# Side-chain swaps in an antibody Fv against ribosomal protein eL31

The target is large ribosomal subunit protein eL31 from Pyrobaculum calidifontis.

Target sequence: MSEEKKVVLTREYVINLRRTREVSRTKRAKYAVGLIRRFVARHLKVEPKAVKLGQALNEALWARSIEKPPRRVHVVVEKLDDGTVRVELKQ

Starting Fv, numbered sequentially along each chain: VH: QITLKESGPTLVKPTQTLTLTCTFSGFSSSSSSKAMSWIRQPPGKALEWLASINQNGFTLNNPSLKSRLTVTKDTSKNQVVLTMTNMDPVDTATYYCARALRKSLFSQTWEVWGQGTLVTVSS VL: DIQMTQSPSSLSTSVGDRVTITCRASQGISKYLAWYQQKPGKAPKLLIYAANKLLSGVASRFSGSGSGTDFTFTISSLQPEDVATYFCQQSLRRPFTFGQGTKLEIK

The predicted pose of the binder on its target:
Amino acid sequence: MSEEKKVVLTREYVINLRRTREVSRTKRAKYAVGLIRRFVARHLKVEPKAVKLGQALNEALWARSIEKPPRRVHVVVEKLDDGTVRVELKQ
Amino acid sequence: QITLKESGPTLVKPTQTLTLTCTFSGFSSSSSSKAMSWIRQPPGKALEWLASINQNGFTLNNPSLKSRLTVTKDTSKNQVVLTMTNMDPVDTATYYCARALRKSLFSQTWEVWGQGTLVTVSS
Amino acid sequence: DIQMTQSPSSLSTSVGDRVTITCRASQGISKYLAWYQQKPGKAPKLLIYAANKLLSGVASRFSGSGSGTDFTFTISSLQPEDVATYFCQQSLRRPFTFGQGTKLEIK
Repeated sequence: MSEEKKVVLTREYVINLRRTREVSRTKRAKYAVGLIRRFVARHLKVEPKAVKLGQALNEALWARSIEKPPRRVHVVVEKLDDGTVRVELKQ
Repeated sequence: QITLKESGPTLVKPTQTLTLTCTFSGFSSSSSSKAMSWIRQPPGKALEWLASINQNGFTLNNPSLKSRLTVTKDTSKNQVVLTMTNMDPVDTATYYCARALRKSLFSQTWEVWGQGTLVTVSS
Repeated sequence: DIQMTQSPSSLSTSVGDRVTITCRASQGISKYLAWYQQKPGKAPKLLIYAANKLLSGVASRFSGSGSGTDFTFTISSLQPEDVATYFCQQSLRRPFTFGQGTKLEIK
């Protein structure tokens, strides 16, 4: 268990990822991660390094090169009492 | 000591929508913050997590069933409600309401379970 | 999805015997592993969480160990009331998944 961190805040966001189409396919997933991290950090007033993306969300962003990332992603976000933030694909 | 009880129809026809209600009692203030979940068990098969809802009404669903599931919470009635659309005979199972050990939706283990209700989907 | 595989699928042994059940995750799950007991016609009962932490009120003959992908559940001395099916469950990430169970019987 590592000691339970308390969830102090839960939020949902729909994050626009259309700008990933402005970069090359090999860079789109990294760019999308950055967009999501910066968006969440701004809205929750944390440093971007504190934002941890869940595996389902990462897998959706790192699709094969012939598949484009989605235009939008719907996420659930939990802010913990230690200041870290977890982001997961809601679907 | 919290207790959970599932209620709803025991027989539905294919394509119908199932609505199940979980009513909880024996409530304490520290317990109200923990996530609530729906979990089902087809006869003779493994348990399958369906969906969870936290104290604030945010939800996560099993991706394999995503558009079919809605979970809502009515705090004034101590109720959590599951709605599952387009039922099929493969959805025949015992449906459980359960309370998670933790508040988080992202990591769940279930410490308190209802008795379960068998739902049969048949013509 | 993280698949959970239990072994054995069934086990028949004597009162007083040591019982060992194993659970394997298809991916590393650290210690995010729980064990449940389920008697016929009843809901599951949580026994162990975080791989090795006994829930309050659960008998001390039950224990768990392991980390990563390989986990073990032990009953140190089988009692008649321990006849049940036992399940592991990964709690690391959705969809939260369960093993298919191990049916424990007394000879």

All structures and outcomes here come from computation, and none has been measured.

## Trial 1: heavy-chain F58Y

Heavy-chain Phe58, in CDR-H2, lies against target Thr10, Arg11 and Glu12, and F58Y adds a hydroxyl to its ring. Predicted binding is sharply reduced, and the starting Fv remains the working design. The variant cannot be placed reliably on the target, which suggests that this strand surface has little room for a longer, polar-tipped ring.

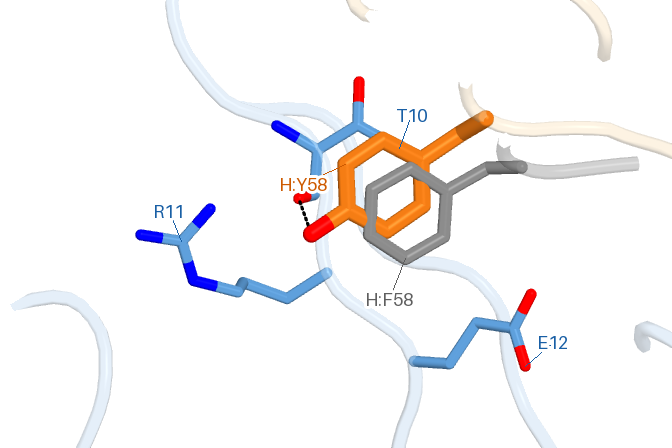
Heavy-chain F58Y, with the old side chain gray, the new one orange and target Thr10, Arg11 and Glu12 blue. Here and below, any dashes link polar atoms that lie close in one sampled model; the description keeps to bonds found in a majority of the models.

## Trial 2: light-chain Q27N

Q27N shortens light-chain Gln27, a CDR-L1 residue that grazes target Gln55. Predicted binding is essentially unchanged, and the swap is dropped. Asn27 makes no lasting contact. Light-chain Arg93 loses its hydrogen bond to target Gln55, perhaps offset by a new salt bridge between heavy-chain Arg102 and target Glu4.

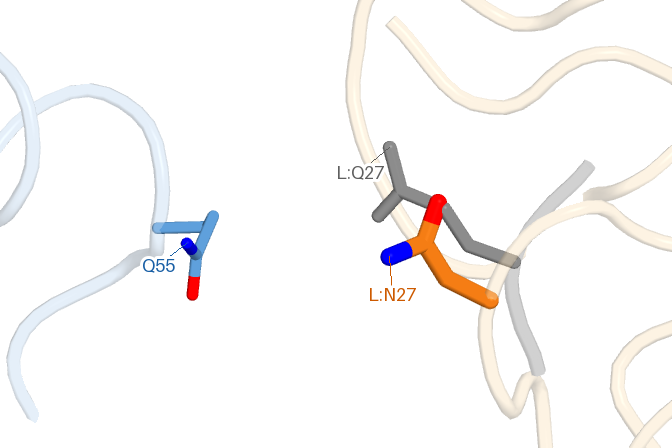
Light-chain Q27N beside target Gln55.

## Trial 3: light-chain S91G

S91G removes the side chain of light-chain Ser91, in CDR-L3, which has no consistent target contact. The variant is a comparable predicted binder and is not kept. Gly91 also stays clear of the target, and new heavy-chain hydrogen bonds to target Glu4 and Gln91 bring no evident benefit.

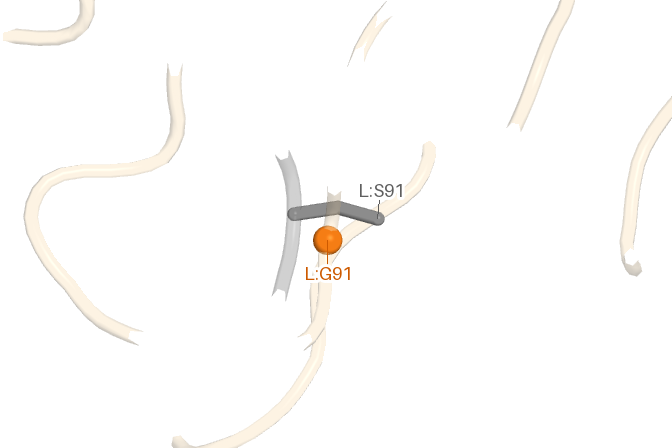
Light-chain S91G, with no target residue near enough to draw.

## Trial 4: light-chain A50W

Light-chain Ala50, in CDR-L2, does not steadily engage the target, and A50W installs a large indole. The modelled interface is about as good as before, so alanine stays. Trp50 rests against target Glu4, while heavy-chain Arg102 forms a salt bridge with that glutamate but approaches the like-charged target Lys6. These effects may cancel.

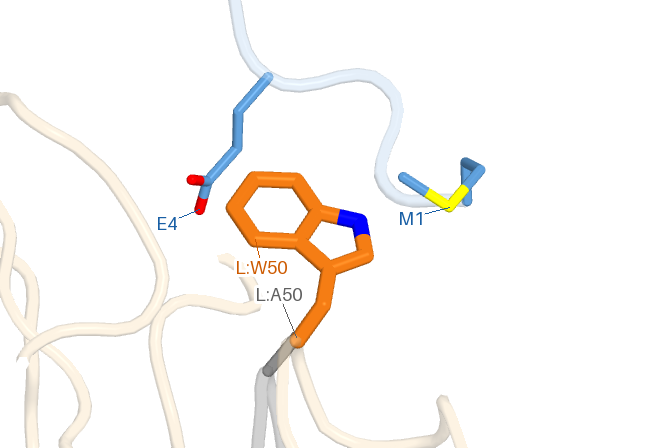
Light-chain A50W with target Met1 and Glu4.

## Trial 5: heavy-chain T59W and L105R, light-chain R93L

Heavy-chain Thr59 (CDR-H2), which hydrogen-bonds to target Lys90, becomes tryptophan. Heavy-chain Leu105 (CDR-H3), whose backbone bonds to target Glu78, becomes arginine. Light-chain Arg93 (CDR-L3), which touches and hydrogen-bonds to target Gln55, becomes leucine. The combination is predicted to bind far more weakly and is discarded. No dependable binding arrangement emerges, and the loss cannot be assigned to any one swap.

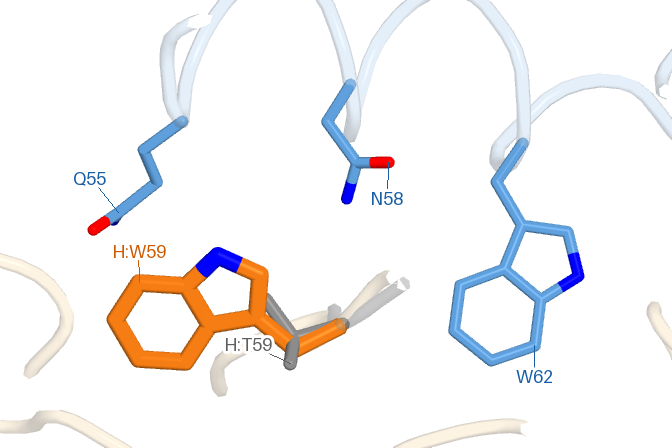
Heavy-chain T59W, with the old binder overlaid on the new pose and target Gln55, Asn58 and Trp62 drawn.

## Trial 6: light-chain R93T

R93T replaces light-chain Arg93, the hydrogen-bonding partner of target Gln55, with a short, neutral side chain. The modelled interface improves, and the swap enters the working design. Thr93 still touches target Gln55 but hydrogen-bonds to target Glu88, while heavy-chain Leu60 and Asn61 gain contacts with target Lys90. A compact hydroxyl-bearing residue may let the Fv settle closer to the target's last strand.

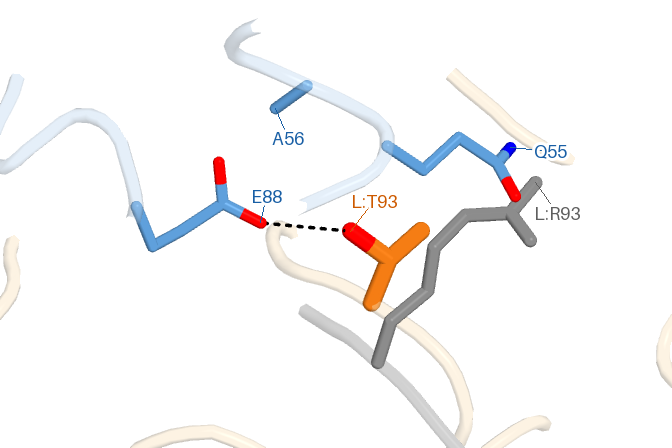
Light-chain R93T among target Gln55, Ala56 and Glu88.

## Trial 7: heavy-chain F58I, T59S and S107R

Three heavy-chain residues change. Phe58, lying across target Thr10 to Glu12, becomes isoleucine; Thr59, bonded to target Lys90, becomes serine; and Ser107, a CDR-H3 residue without a regular partner, becomes arginine. The result is a better predicted binder, and all three swaps carry forward.

Ile58 keeps the old contacts and also reaches target Val76, and Ser59 preserves the bonds to target Lys90. Arg107 sits near target Arg86, normally an unfavorable pairing of charges. Better nonpolar packing at position 58 is a plausible explanation, although this trial does not isolate it.

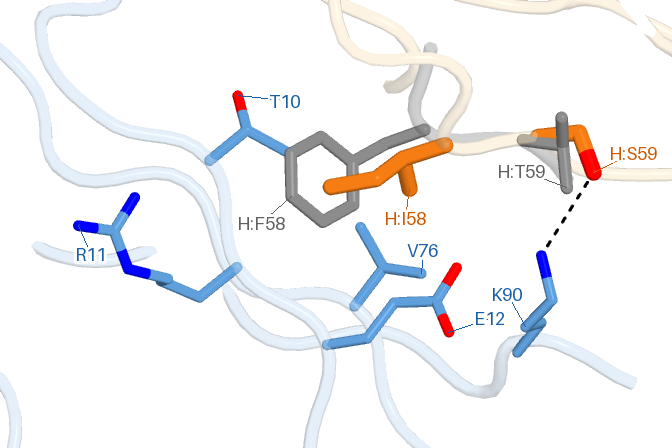
Heavy-chain F58I and T59S with target Thr10, Arg11, Glu12, Val76 and Lys90.

## Trial 8: heavy-chain F106N, light-chain Q27N and R94I

Heavy-chain Phe106 (CDR-H3), which covers target Val76, Glu78, Arg86 and Glu88, becomes asparagine. So does light-chain Gln27, now hydrogen-bonded to target Gln55. Light-chain Arg94 (CDR-L3), bonded to the backbone of target Leu89, becomes isoleucine. Predicted binding is reduced, and the working design stands.

Asn106 trades broad packing for a hydrogen bond to target Glu78, Asn27 disengages, and Ile94 leans on target Ala56 and Glu88 without the backbone bond. Lost nonpolar coverage at position 106 may matter, but any of the swaps could contribute.

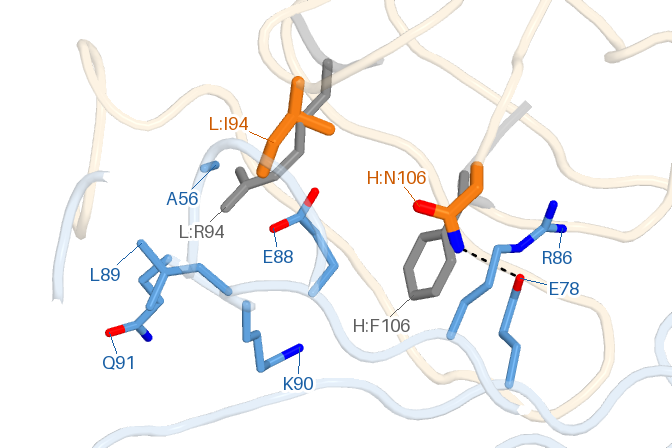
Heavy-chain F106N and light-chain R94I with target Ala56, Glu78, Arg86 and Glu88 to Gln91.

## Trial 9: light-chain R94Q

R94Q removes the charge from light-chain Arg94, which bonds to the backbone of target Leu89. The variant is predicted to bind about as tightly, and arginine is retained. Gln94 keeps that hydrogen bond and touches target Glu88, so the positive charge appears dispensable here.

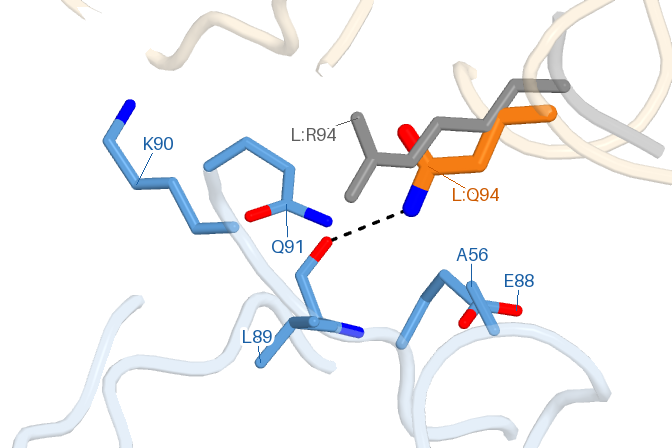
Light-chain R94Q near target Ala56 and Glu88 to Gln91.

## Trial 10: heavy-chain F106K

F106K puts lysine where heavy-chain Phe106 meets target Val76, Glu78, Arg86 and Glu88. The modelled interface deteriorates severely, and the swap is rejected. The Fv no longer has a well-defined position. Although the target glutamates might seem to invite a cation, this patch probably favors nonpolar contact with the valine and the carbon stems of its charged neighbors.

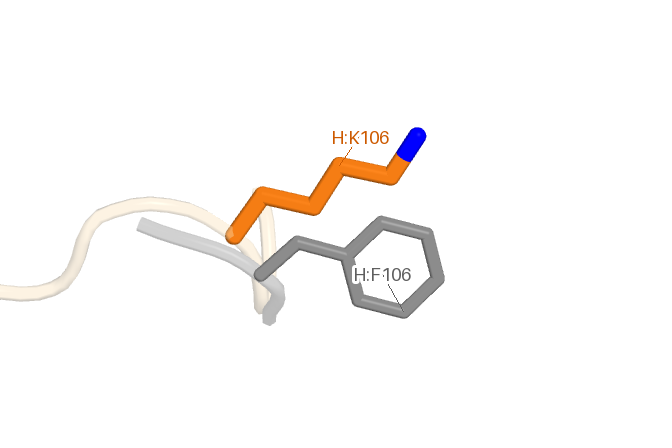
Heavy-chain F106K, with the old binder overlaid on the new pose and no target residue near enough to draw.

## Trial 11: heavy-chain I58D

Heavy-chain Ile58 contacts target Thr10, Arg11, Glu12 and Val76, and I58D introduces a carboxylate. This is a much poorer predicted binder, so isoleucine stays. Asp58 loses target Arg11 and Val76 and brings its negative charge close to target Glu12. Repulsion and reduced packing likely outweigh the backbone hydrogen bonds gained nearby.

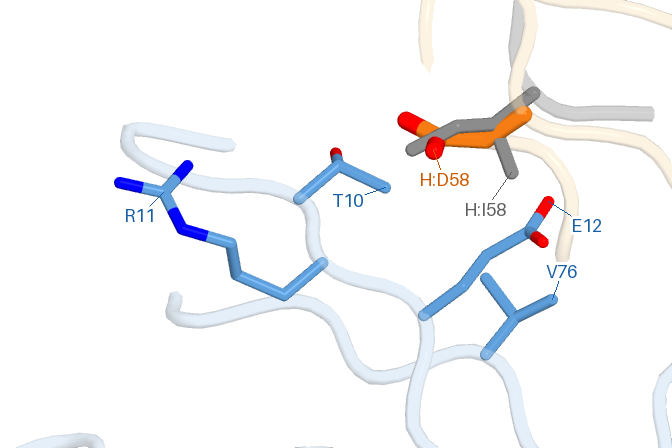
Heavy-chain I58D against target Thr10, Arg11, Glu12 and Val76.

## Trial 12: heavy-chain F106I

F106I exchanges the ring of heavy-chain Phe106, seated on target Val76, Glu78, Arg86 and Glu88, for a branched aliphatic group. The variant is predicted to bind more tightly and becomes the working design. Ile106 touches the same residues and adds a hydrogen bond from its backbone to target Glu78, while light-chain Thr93 regains its bond to target Glu88. The smaller side chain may draw the loop closer while preserving nonpolar coverage.

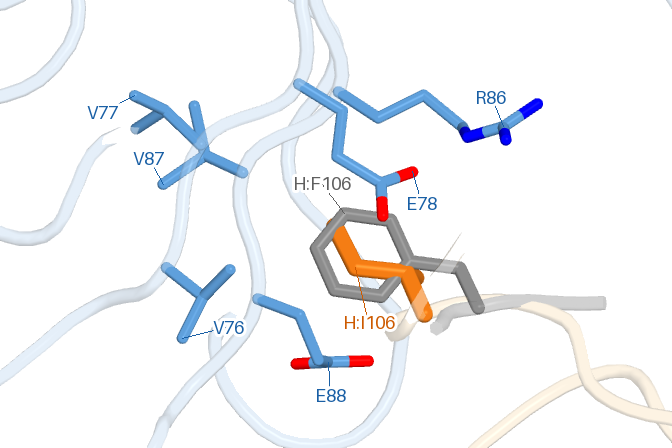
Heavy-chain F106I over target Val76 to Glu78 and Arg86 to Glu88.

## Trial 13: heavy-chain R107W

Heavy-chain Arg107 lies against target Arg86 despite their like charges, and R107W makes it neutral and aromatic. Predicted binding stays about level, and the swap is left out. Trp107 instead meets target Ser2, Glu3 and Leu80. Any relief from repulsion may be offset as heavy-chain Ser104 and Ile106 lose hydrogen bonds to target Arg86 and Glu78, respectively.

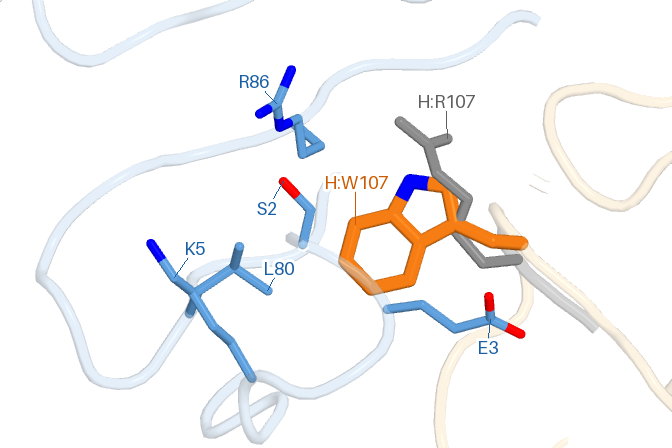
Heavy-chain R107W with target Ser2, Glu3, Lys5, Leu80 and Arg86.

## Trial 14: heavy-chain L105N

Heavy-chain Leu105 bonds to target Glu78 through its backbone, and L105N makes its side chain polar. Predicted binding is greatly reduced, so leucine remains. The complex cannot be modelled with confidence. A backbone contact alone does not explain this sensitivity; leucine may help hold CDR-H3 in shape.

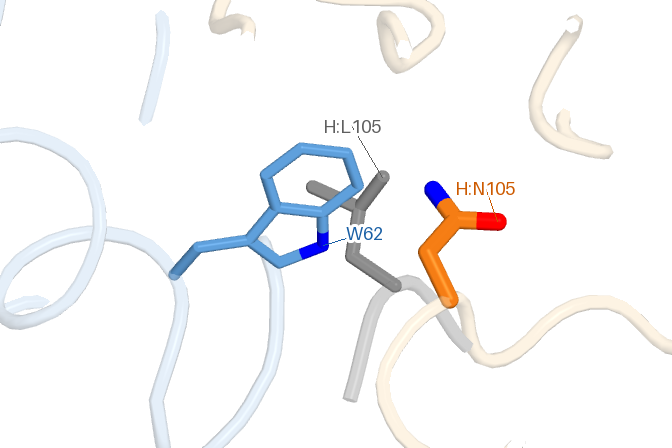
Heavy-chain L105N, with the old binder overlaid on the new pose and target Trp62 drawn.

## Trial 15: light-chain K31W

K31W replaces light-chain Lys31, a CDR-L1 residue touching target Met1, with tryptophan. The modelled interface neither clearly improves nor deteriorates, and lysine is kept. Trp31 lies along target Ser2 and Glu3, while light-chain Thr93 loses its bond to target Glu88. Contact with the probably flexible N-terminus seems to add little.

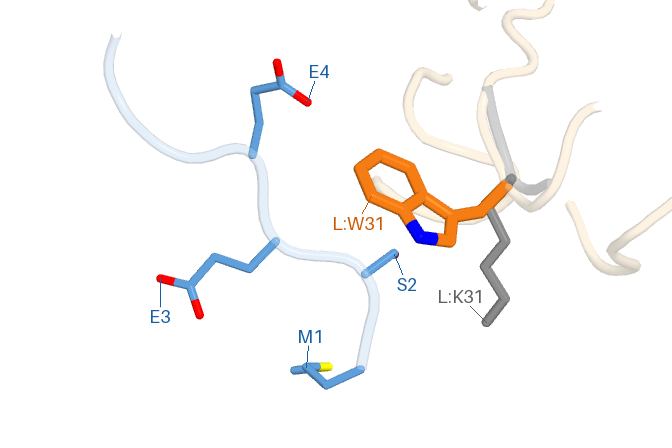
Light-chain K31W beside target Met1 to Glu4.

## Trial 16: light-chain L92F

Light-chain Leu92, in CDR-L3, only brushes target Gln55, and L92F enlarges it. The outcome is a similar predicted binder, which is not adopted. Phe92 makes fuller contact with target Gln55, and light-chain Lys53 gains a salt bridge to target Glu3. Covering a polar helix residue with a ring may offer little hydrophobic gain.

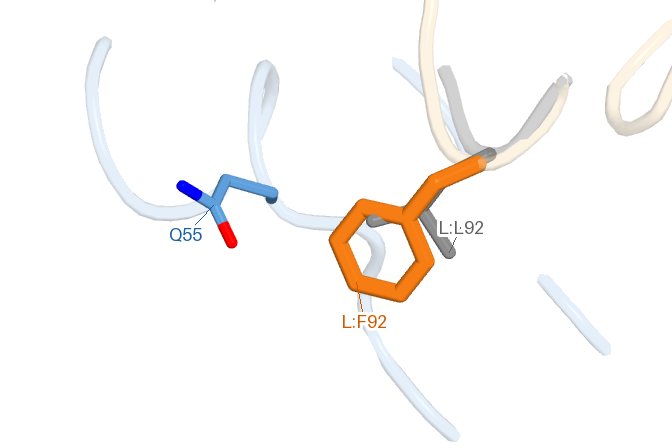
Light-chain L92F next to target Gln55.

## Trial 17: heavy-chain Q55Y, S59T and I106F

Heavy-chain Gln55 (CDR-H2), which lacks a stable target contact, becomes tyrosine. Heavy-chain Ser59, bonded to target Lys90, reverts to threonine, and heavy-chain Ile106, on the patch around target Glu78, reverts to phenylalanine. The variant is predicted to bind more weakly and is set aside.

Tyr55 touches target Thr10 and bonds to its backbone, and Thr59 keeps the bonds to target Lys90, but Phe106 lacks the backbone bond to target Glu78. Trial 12 makes the reversal at 106 a likely contributor, though the other swaps are not tested separately.

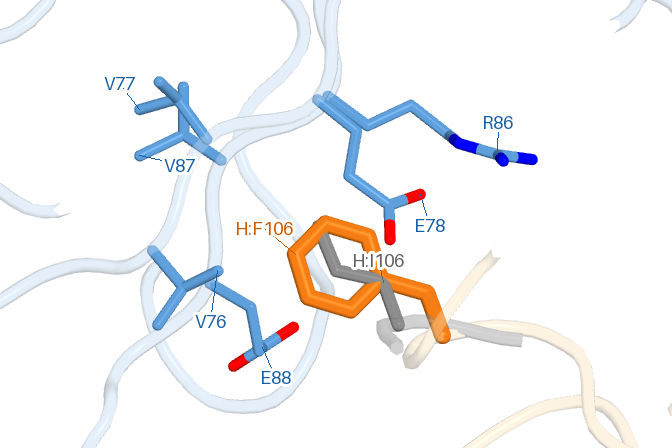
Heavy-chain I106F over target Val76 to Glu78 and Arg86 to Glu88.

## Trial 18: light-chain Y32E

Y32E places an acid at light-chain Tyr32, a CDR-L1 position with no persistent target contact. There is no appreciable change in predicted binding, and tyrosine stays. Glu32 likewise finds no partner, which probably explains the tolerance, although heavy-chain Ser104 loses its bond to target Arg86.

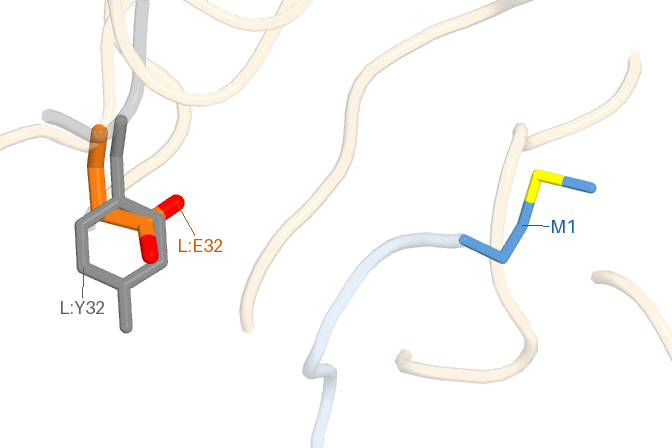
Light-chain Y32E with target Met1.

## Trial 19: heavy-chain R102H

Heavy-chain Arg102, in CDR-H3, forms a salt bridge with target Glu4, and R102H substitutes a shorter, mostly neutral ring. Predicted binding is roughly unchanged, leaving the working design as it is. His102 touches target Glu4 without the salt bridge, suggesting that this charge pair contributes little.

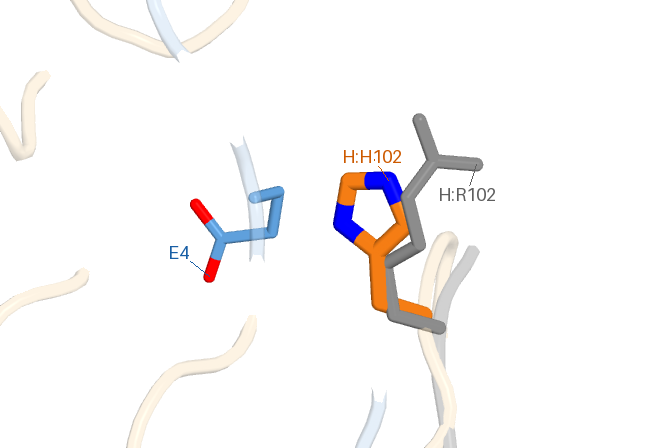
Heavy-chain R102H beside target Glu4.

## Final design: heavy-chain F58I, T59S, F106I and S107R, light-chain R93T

The best design overall comes from trial 12. It is a far better predicted binder than the starting Fv, and its interface is modelled with confidence.

Final sequence: VH: QITLKESGPTLVKPTQTLTLTCTFSGFSSSSSSKAMSWIRQPPGKALEWLASINQNGISLNNPSLKSRLTVTKDTSKNQVVLTMTNMDPVDTATYYCARALRKSLIRQTWEVWGQGTLVTVSS VL: DIQMTQSPSSLSTSVGDRVTITCRASQGISKYLAWYQQKPGKAPKLLIYAANKLLSGVASRFSGSGSGTDFTFTISSLQPEDVATYFCQQSLTRPFTFGQGTKLEIK

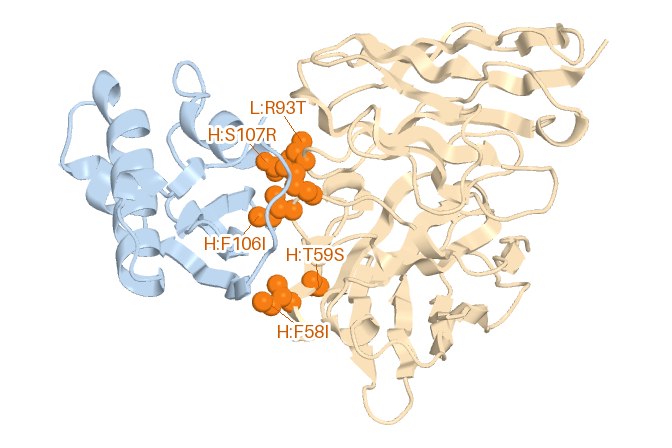
The final complex, with the target pale blue, the binder pale orange and side chains that differ from the start as orange spheres.

## What the predictions favor against eL31

The predictions favor branched, nonpolar side chains on the target's strands. Heavy-chain Ile106 covers target Val76, Glu78, Arg86 and Glu88, and heavy-chain Ile58 covers target Thr10 to Glu12, although isoleucine's advantage over phenylalanine is isolated only at 106. Heavy-chain Leu105 is best retained, even though its visible contact is through the backbone.

Around these positions, small hydroxyl-bearing residues supply hydrogen bonds: light-chain Thr93 to target Glu88, heavy-chain Ser59 to target Lys90, and heavy-chain Ser104, which is never varied, to target Glu78 and Arg86. Light-chain position 94 accepts either arginine or glutamine as a donor to the backbone of target Leu89.

The predictions argue against tyrosine or aspartate at heavy-chain 58, asparagine at heavy-chain 105 and lysine at heavy-chain 106, however polar the facing surface looks. Extra aromatic bulk against the target's N-terminus or its Gln55 adds contacts without improving predicted binding.